Engineer: How does a nanobody grip a patch of leucines, valines and phenylalanines that is bordered by charged side chains? That is the problem posed by this site on a bacterial GxxExxY protein.

The target sequence is: MLESVYEEALAWELSEAGLRVERQKAVPILYKENVLATPLKLDLLLNGLVIVECKATSKYNDIFAAQCLTYLRLINLKLGIVVNFGERMVKDGFHRVVNGL

The starting nanobody is: QVQLVETGGGLVQAGGSLRLSCATSGFTDNAFTEGWYRQAPGKERELVASIIMGEIINYADSVKGRFTISRDNAKNTISLEMNSLKPDDTAVYYCNIFWPFYKGGNNWGQGTQVTVSS

A model of the two together, with the target as the first chain:
Amino acid sequence: MLESVYEEALAWELSEAGLRVERQKAVPILYKENVLATPLKLDLLLNGLVIVECKATSKYNDIFAAQCLTYLRLINLKLGIVVNFGERMVKDGFHRVVNGL
Amino acid sequence: QVQLVETGGGLVQAGGSLRLSCATSGFTDNAFTEGWYRQAPGKERELVASIIMGEIINYADSVKGRFTISRDNAKNTISLEMNSLKPDDTAVYYCNIFWPFYKGGNNWGQGTQVTVSS
């Protein structure tokens, strides 16, 4: 059960819904006006605004939200979604992460 | 069953305003996206405005600053306030609720005609 297969299927569904979907999107990290050597790699970026991070684990771990929040702060975005394809019900695998800044 | 009912379309002169409303029923979960699309004759359906997971509002470039999307959770209504209307805004406007992999994905209303005359 490959995480990349679920990610591709999700990207297709979101694109069919009319969203602009960029897969495996490298985003430069700007720190104090310097571009850091290693870019942030996002599983999906929707409309340039929403991060989606895909997981395929037996259960959701709160560290996923903390990592996603760090990404949001690094690139100054408000909303991320952690999608765990290992959940029993599809709707239960979508976890909203909000950067309250 | 998910049901979406659009109201508020009509004929308006350029520069005018309209408010579209979409009553939603049969869907109790938060949608992944909810929003408004439009289709002009001979063109493909295009996104006008969307709300992603209740947080991020996205507008097509052609409507930014003129249109406002909102959601009233108490009334289960998705609204589109359209100001400074142009003839190019003439289209059938559709309400949409989307959840990937669940409940058939896209759920569309019947559409409401908006016609902007010069």

Analyst: It has to cover nonpolar surface on both helices and strands without burying charges unpaired. The structures and binding outcomes here all come from computer prediction, with nothing measured in a lab. Numbering runs sequentially along each chain, with no antibody scheme.

Engineer: The first round changes the binder's Asn58→Gly, in CDR2. What happens?

Analyst: Predicted binding is about the same. Asn58 only grazes the target's Asn47, and glycine keeps no lasting contact, so there seems little to lose. The starting sequence remains the working design.

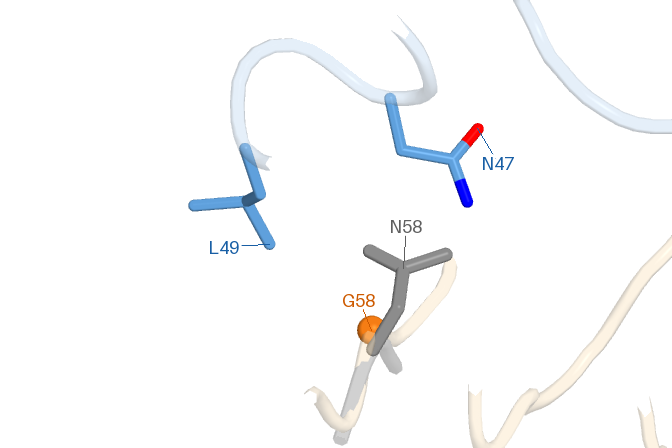
Asn58→Gly near the target's Asn47 and Leu49, with the old side chain in gray, the new one in orange and target residues in blue. Here and below, any dashes link polar atoms that lie close in one sampled model; the text follows the consensus of the predictions, so the two can differ.

Engineer: What about Trp99→Phe, in CDR3?

Analyst: No real predicted change. Tryptophan lies against the target's Lys91 and Phe94, while the smaller ring holds neither. Small adjustments elsewhere, such as the binder's Tyr37 settling against the target's Ala17, may compensate. The change is not kept.

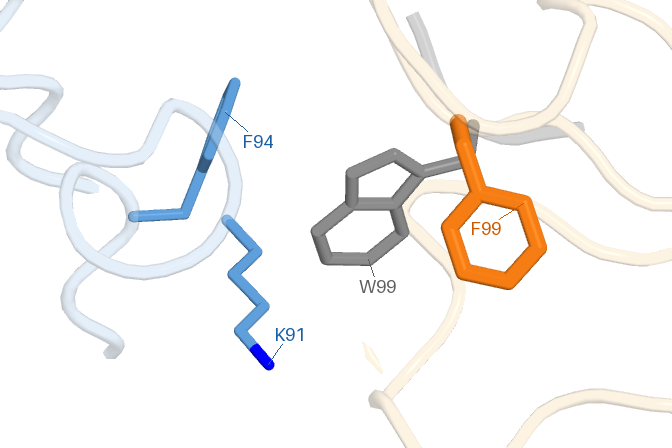
Trp99→Phe beside the target's Lys91 and Phe94.

Engineer: And Ile57→Trp, in CDR2?

Analyst: It is neutral for predicted binding. Neither side chain makes lasting contact with the target, so the added bulk apparently goes unused. Ile57 stays.

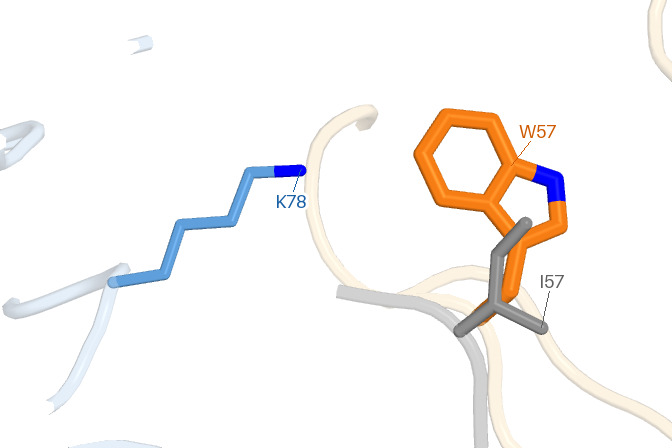
Ile57→Trp, shown with the target's Lys78.

Engineer: How does Phe101→Thr, in CDR3, fare?

Analyst: It is a poorer predicted binder. The phenylalanine rests on the target's helical Ala9, Leu10, Glu13 and Val90. With threonine the complex cannot be placed reliably, perhaps because a short, polar side chain covers too little of that mostly nonpolar surface. Phe101 stays.

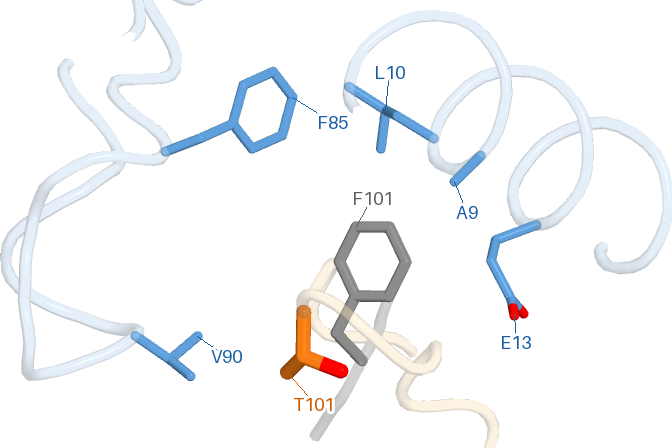
Phe101→Thr among the target's Ala9, Leu10, Glu13, Phe85 and Val90.

Engineer: What does Asp29→Ser do in CDR1?

Analyst: Predicted binding hardly moves. Aspartate just brushes the target's Lys91, and serine loses that touch. The opposite charges apparently contribute little, and the working design stands.

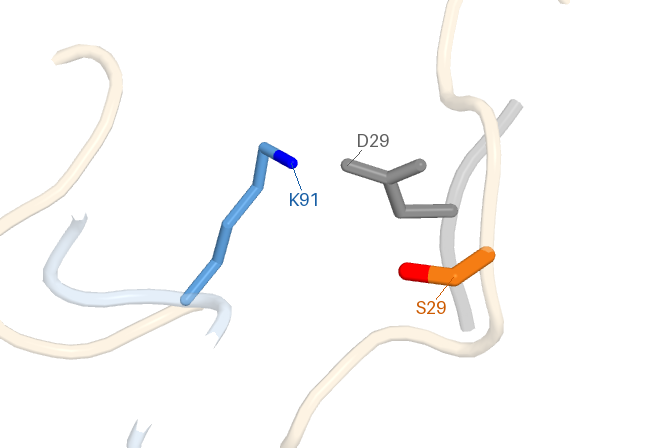
Asp29→Ser near the target's Lys91.

Engineer: What follows from Glu55→Trp, in CDR2?

Analyst: A large predicted loss. Glutamate forms salt bridges with the target's Lys78 and Arg96, while lying along Leu79 and Val98. Tryptophan yields no dependable arrangement of the complex. The likely reason is that a bulky, neutral ring cannot pair with those positive charges. Glu55 is retained.

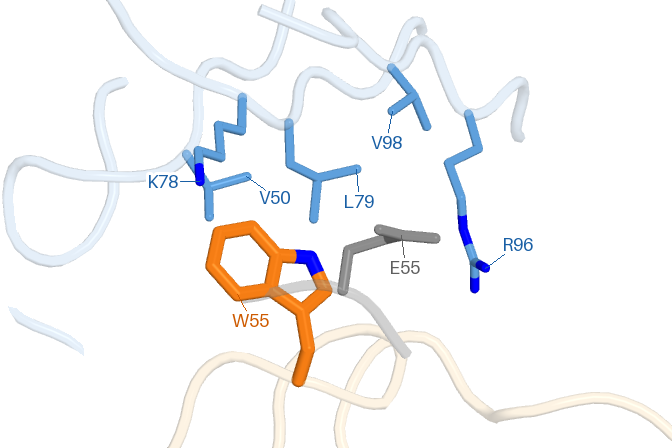
Glu55→Trp with the target's Val50, Lys78, Leu79, Arg96 and Val98.

Engineer: And Asp29→Gln?

Analyst: The prediction is essentially unchanged. Glutamine lies more fully against the target's Lys91 than aspartate does, and the binder's Asn58 gains a hydrogen bond to the target's Asn47. Extra contacts evidently need not improve a design, and Asp29 stays.

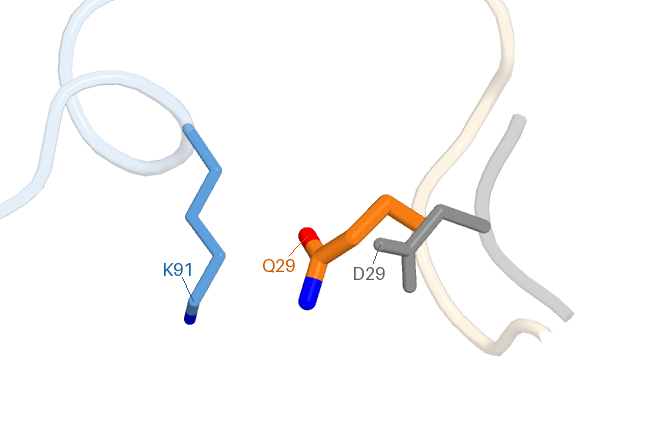
Asp29→Gln beside the target's Lys91.

Engineer: What about Phe32→Thr, in CDR1, together with Asn58→Gln?

Analyst: The pair is predicted to impair binding severely. Phe32 nestles among the target's Leu14, Leu46, Ile81 and Phe94, whereas Asn58 is marginal, and the variant has no trustworthy docked position. Removing the ring from that hydrophobic pocket is the likelier cause, though this round cannot separate the changes. Both are dropped.

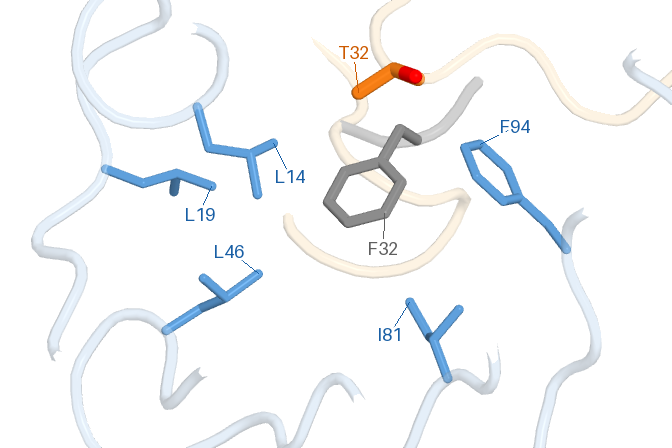
Phe32→Thr among the target's Leu14, Leu19, Leu46, Ile81 and Phe94.

Engineer: How do Ile56→Val, in CDR2, and Tyr102→Arg, in CDR3, fare together?

Analyst: They give a better predicted binder. Valine keeps isoleucine's nonpolar contacts with the target's Leu49, Val50 and Leu79, but lets go of Lys78. Arginine only skims the target's Lys91, which tyrosine leans on. These contacts do not explain the gain, and neither change can take the credit alone. Both enter the working design.

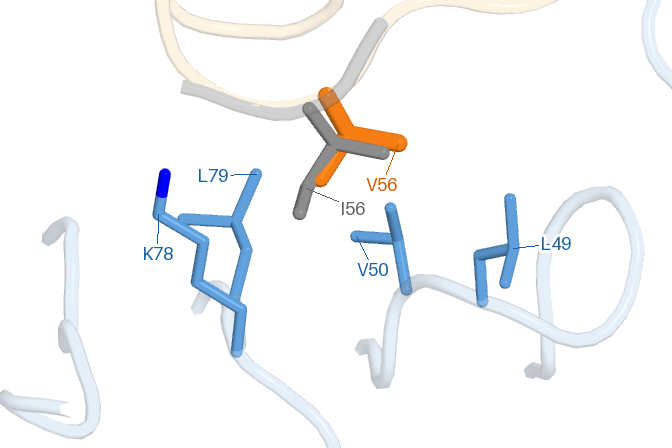
Ile56→Val with the target's Leu49, Val50, Lys78 and Leu79.

Engineer: On that background, what about Phe32→Tyr with Glu55→Gln?

Analyst: The predicted loss is large, and the binder's placement becomes uncertain. Tyrosine brings a hydroxyl to the target's nonpolar pocket around Leu14 and Ile81. Glutamine keeps glutamate's shape but lacks the charge for salt bridges with the target's Lys78 and Arg96. Either could be responsible, and neither is kept.

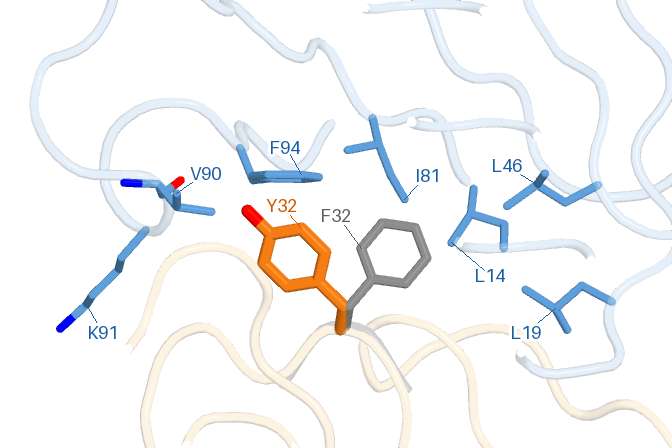
Phe32→Tyr, with the variant laid onto the earlier design's pose, among the target's Leu14, Leu19, Leu46, Ile81, Val90, Lys91 and Phe94.

Engineer: And Glu55→Trp combined with Arg102→Phe?

Analyst: That is a much poorer predicted binder. Tryptophan still reaches the target's Leu79, Arg96 and Val98, but the salt bridges are gone. Phenylalanine, like arginine, only brushes the target's Lys91. Since Glu55→Trp alone is so costly on the starting design, it probably dominates here, suggesting that packing cannot replace the charge pairing. Both changes are set aside.

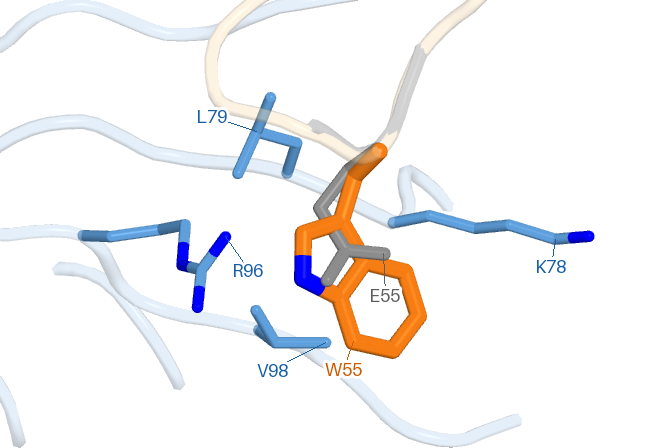
Glu55→Trp with the target's Lys78, Leu79, Arg96 and Val98.

Engineer: What does Phe98→Thr do in CDR3?

Analyst: It is predicted to impair binding heavily. The ring lies over the target's helix at Glu13 and Ala17, while threonine loses hold and the binder shifts. The binder's Phe32 slips away from the target's Leu46 and Ile81 toward Leu10, and CDR2 contacts rearrange too. Phe98 thus seems to brace the whole interface, and it stays.

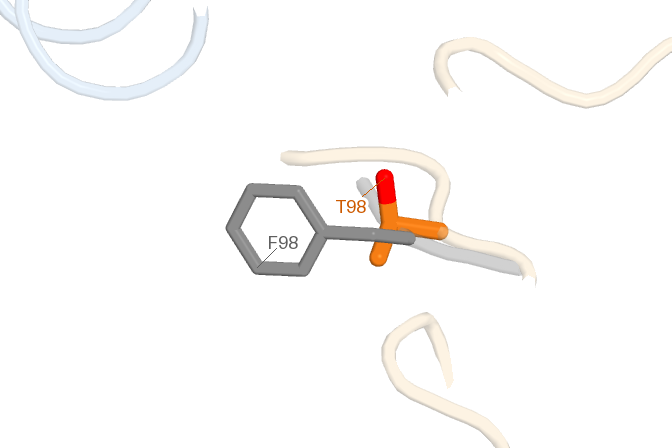
Phe98→Thr, with the old binder laid onto the new pose and no target residue near enough to draw.

Engineer: How about Phe32→His?

Analyst: Predicted binding is far poorer, and no reliable complex emerges. Histidine is aromatic too, but smaller and polar, and the target's Leu14, Leu46, Ile81 and Phe94 side chains offer its nitrogens no hydrogen-bond partner. As a lone change, it suggests that the pocket needs more than a flat ring. Phe32 remains.

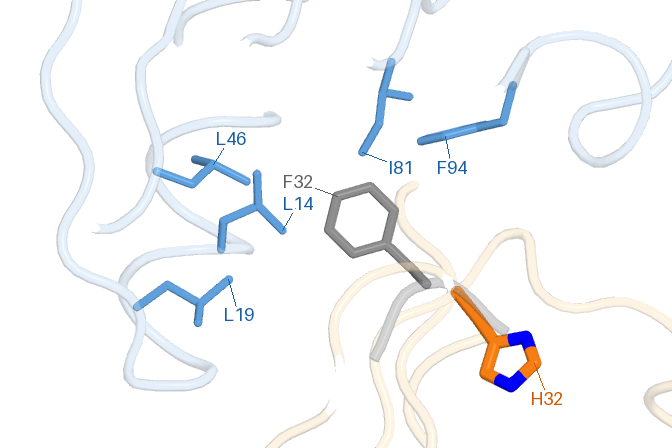
Phe32→His among the target's Leu14, Leu19, Leu46, Ile81 and Phe94.

Engineer: What comes of Phe101→Leu?

Analyst: A predicted gain. In the working design, phenylalanine touches the target's Ala9, Leu10, Glu13, Phe85 and Val90. Leucine gives up Val90, keeps Ala9, Leu10 and Phe85, and forms a backbone hydrogen bond with Glu13. Unlike threonine, it may supply enough nonpolar bulk while letting the loop sit more comfortably. It is carried forward, although the binder's Asn58 and Trp99 lose some packing.

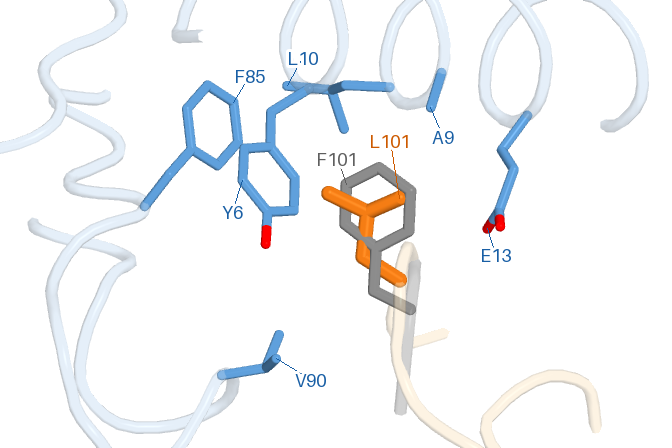
Phe101→Leu with the target's Tyr6, Ala9, Leu10, Glu13, Phe85 and Val90.

Engineer: And Leu101→Trp?

Analyst: This variant is a far poorer predicted binder. Tryptophan abandons leucine's place by the target's Ala9, Leu10 and Phe85 and lies against Val90, Lys91 and Phe94 instead. The hydrogen bond to the target's Glu13 disappears, as does the one between the binder's Asn58 and the target's Asn47. The double ring seems too big for the original spot, so Leu101 stays.

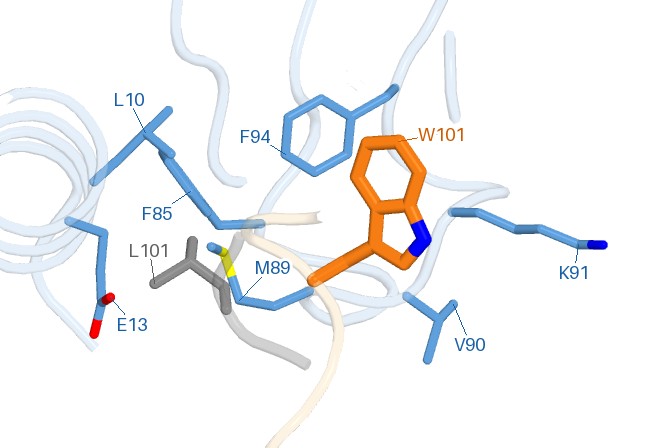
Leu101→Trp with the target's Leu10, Glu13, Phe85, Met89, Val90, Lys91 and Phe94.

Engineer: What about Phe32→Leu paired with Asn58→Tyr?

Analyst: Together they are predicted to impair binding. Leucine retains the target's Leu14 but no longer reaches Leu46, Ile81 or Phe94. Tyrosine rests against the target's Asn47, replacing asparagine's hydrogen bond, and the binder's Met53 loses packing against the target's Arg96. An underfilled pocket is a plausible cause, though tyrosine may contribute. Neither change is adopted.

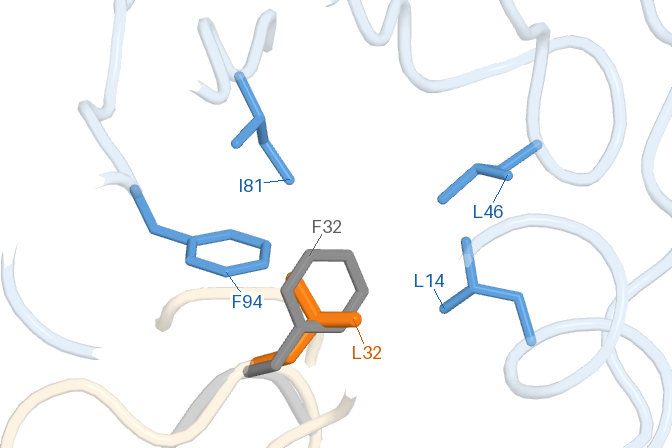
Phe32→Leu among the target's Leu14, Leu46, Ile81 and Phe94.

Engineer: And Asn58→Ile?

Analyst: It is predicted to improve binding. Isoleucine trades the hydrogen bond with the target's Asn47 for close packing against that residue. A hydrogen bond at the rim competes with water, so a branched nonpolar side chain may be worth more there. That would also fit the earlier neutral result with glycine, which adds no packing. Ile58 joins the working design.

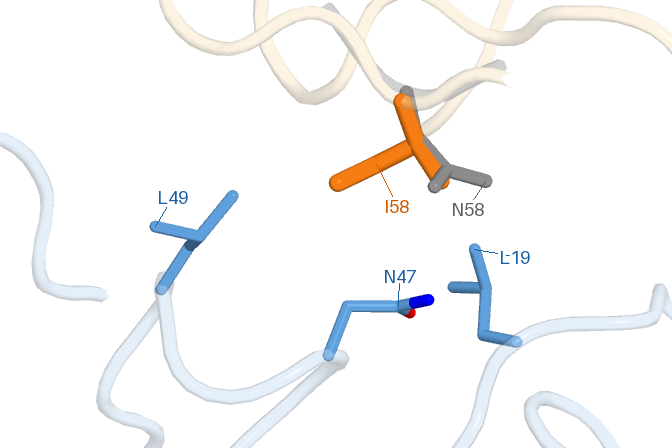
Asn58→Ile near the target's Leu19, Asn47 and Leu49.

Engineer: Which design comes out best overall?

Analyst: The one carrying Ile56→Val, Asn58→Ile, Phe101→Leu and Tyr102→Arg. It is a far better predicted binder than the start, and its interface is modelled with confidence.

Its sequence is: QVQLVETGGGLVQAGGSLRLSCATSGFTDNAFTEGWYRQAPGKERELVASIIMGEVIIYADSVKGRFTISRDNAKNTISLEMNSLKPDDTAVYYCNIFWPLRKGGNNWGQGTQVTVSS

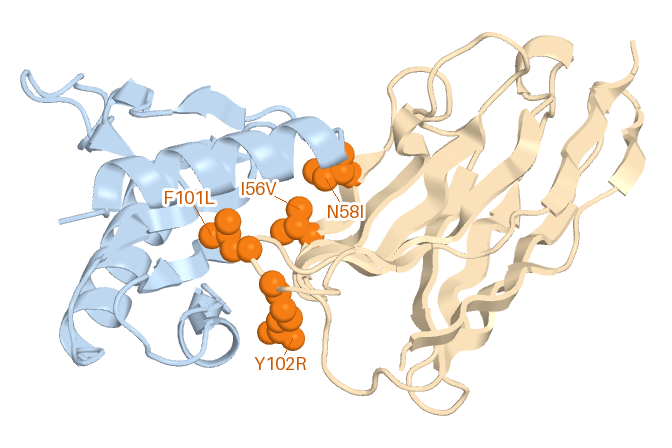
The whole final complex, with the target in pale blue, the binder in pale orange and the side chains that differ from the start as orange spheres.

Engineer: So what does this target want from a binder?

Analyst: The predictions favor keeping the anchors. The binder's Phe32 fills the target's pocket of Leu14, Leu46, Ile81 and Phe94, and Phe98 covers the target's helix at Glu13 and Ala17. The binder's Glu55 supplies a negative charge for the target's Lys78 and Arg96. In support, the binder's Tyr37 hydrogen-bonds to the target's Ala17 backbone and Met53 makes a backbone hydrogen bond with the target's Arg96, though neither position is varied here.

Around those anchors, the predictions favor moderately sized nonpolar side chains: leucine at binder position 101, isoleucine at 58, and valine at 56, whose benefit is seen only together with Arg102. Binder positions 29, 57 and 99 tolerate the changes tried. The things to avoid are a polar or undersized side chain at 32, a neutral replacement at 55, a small polar residue at 98 or 101, and a ring as large as tryptophan's at 101.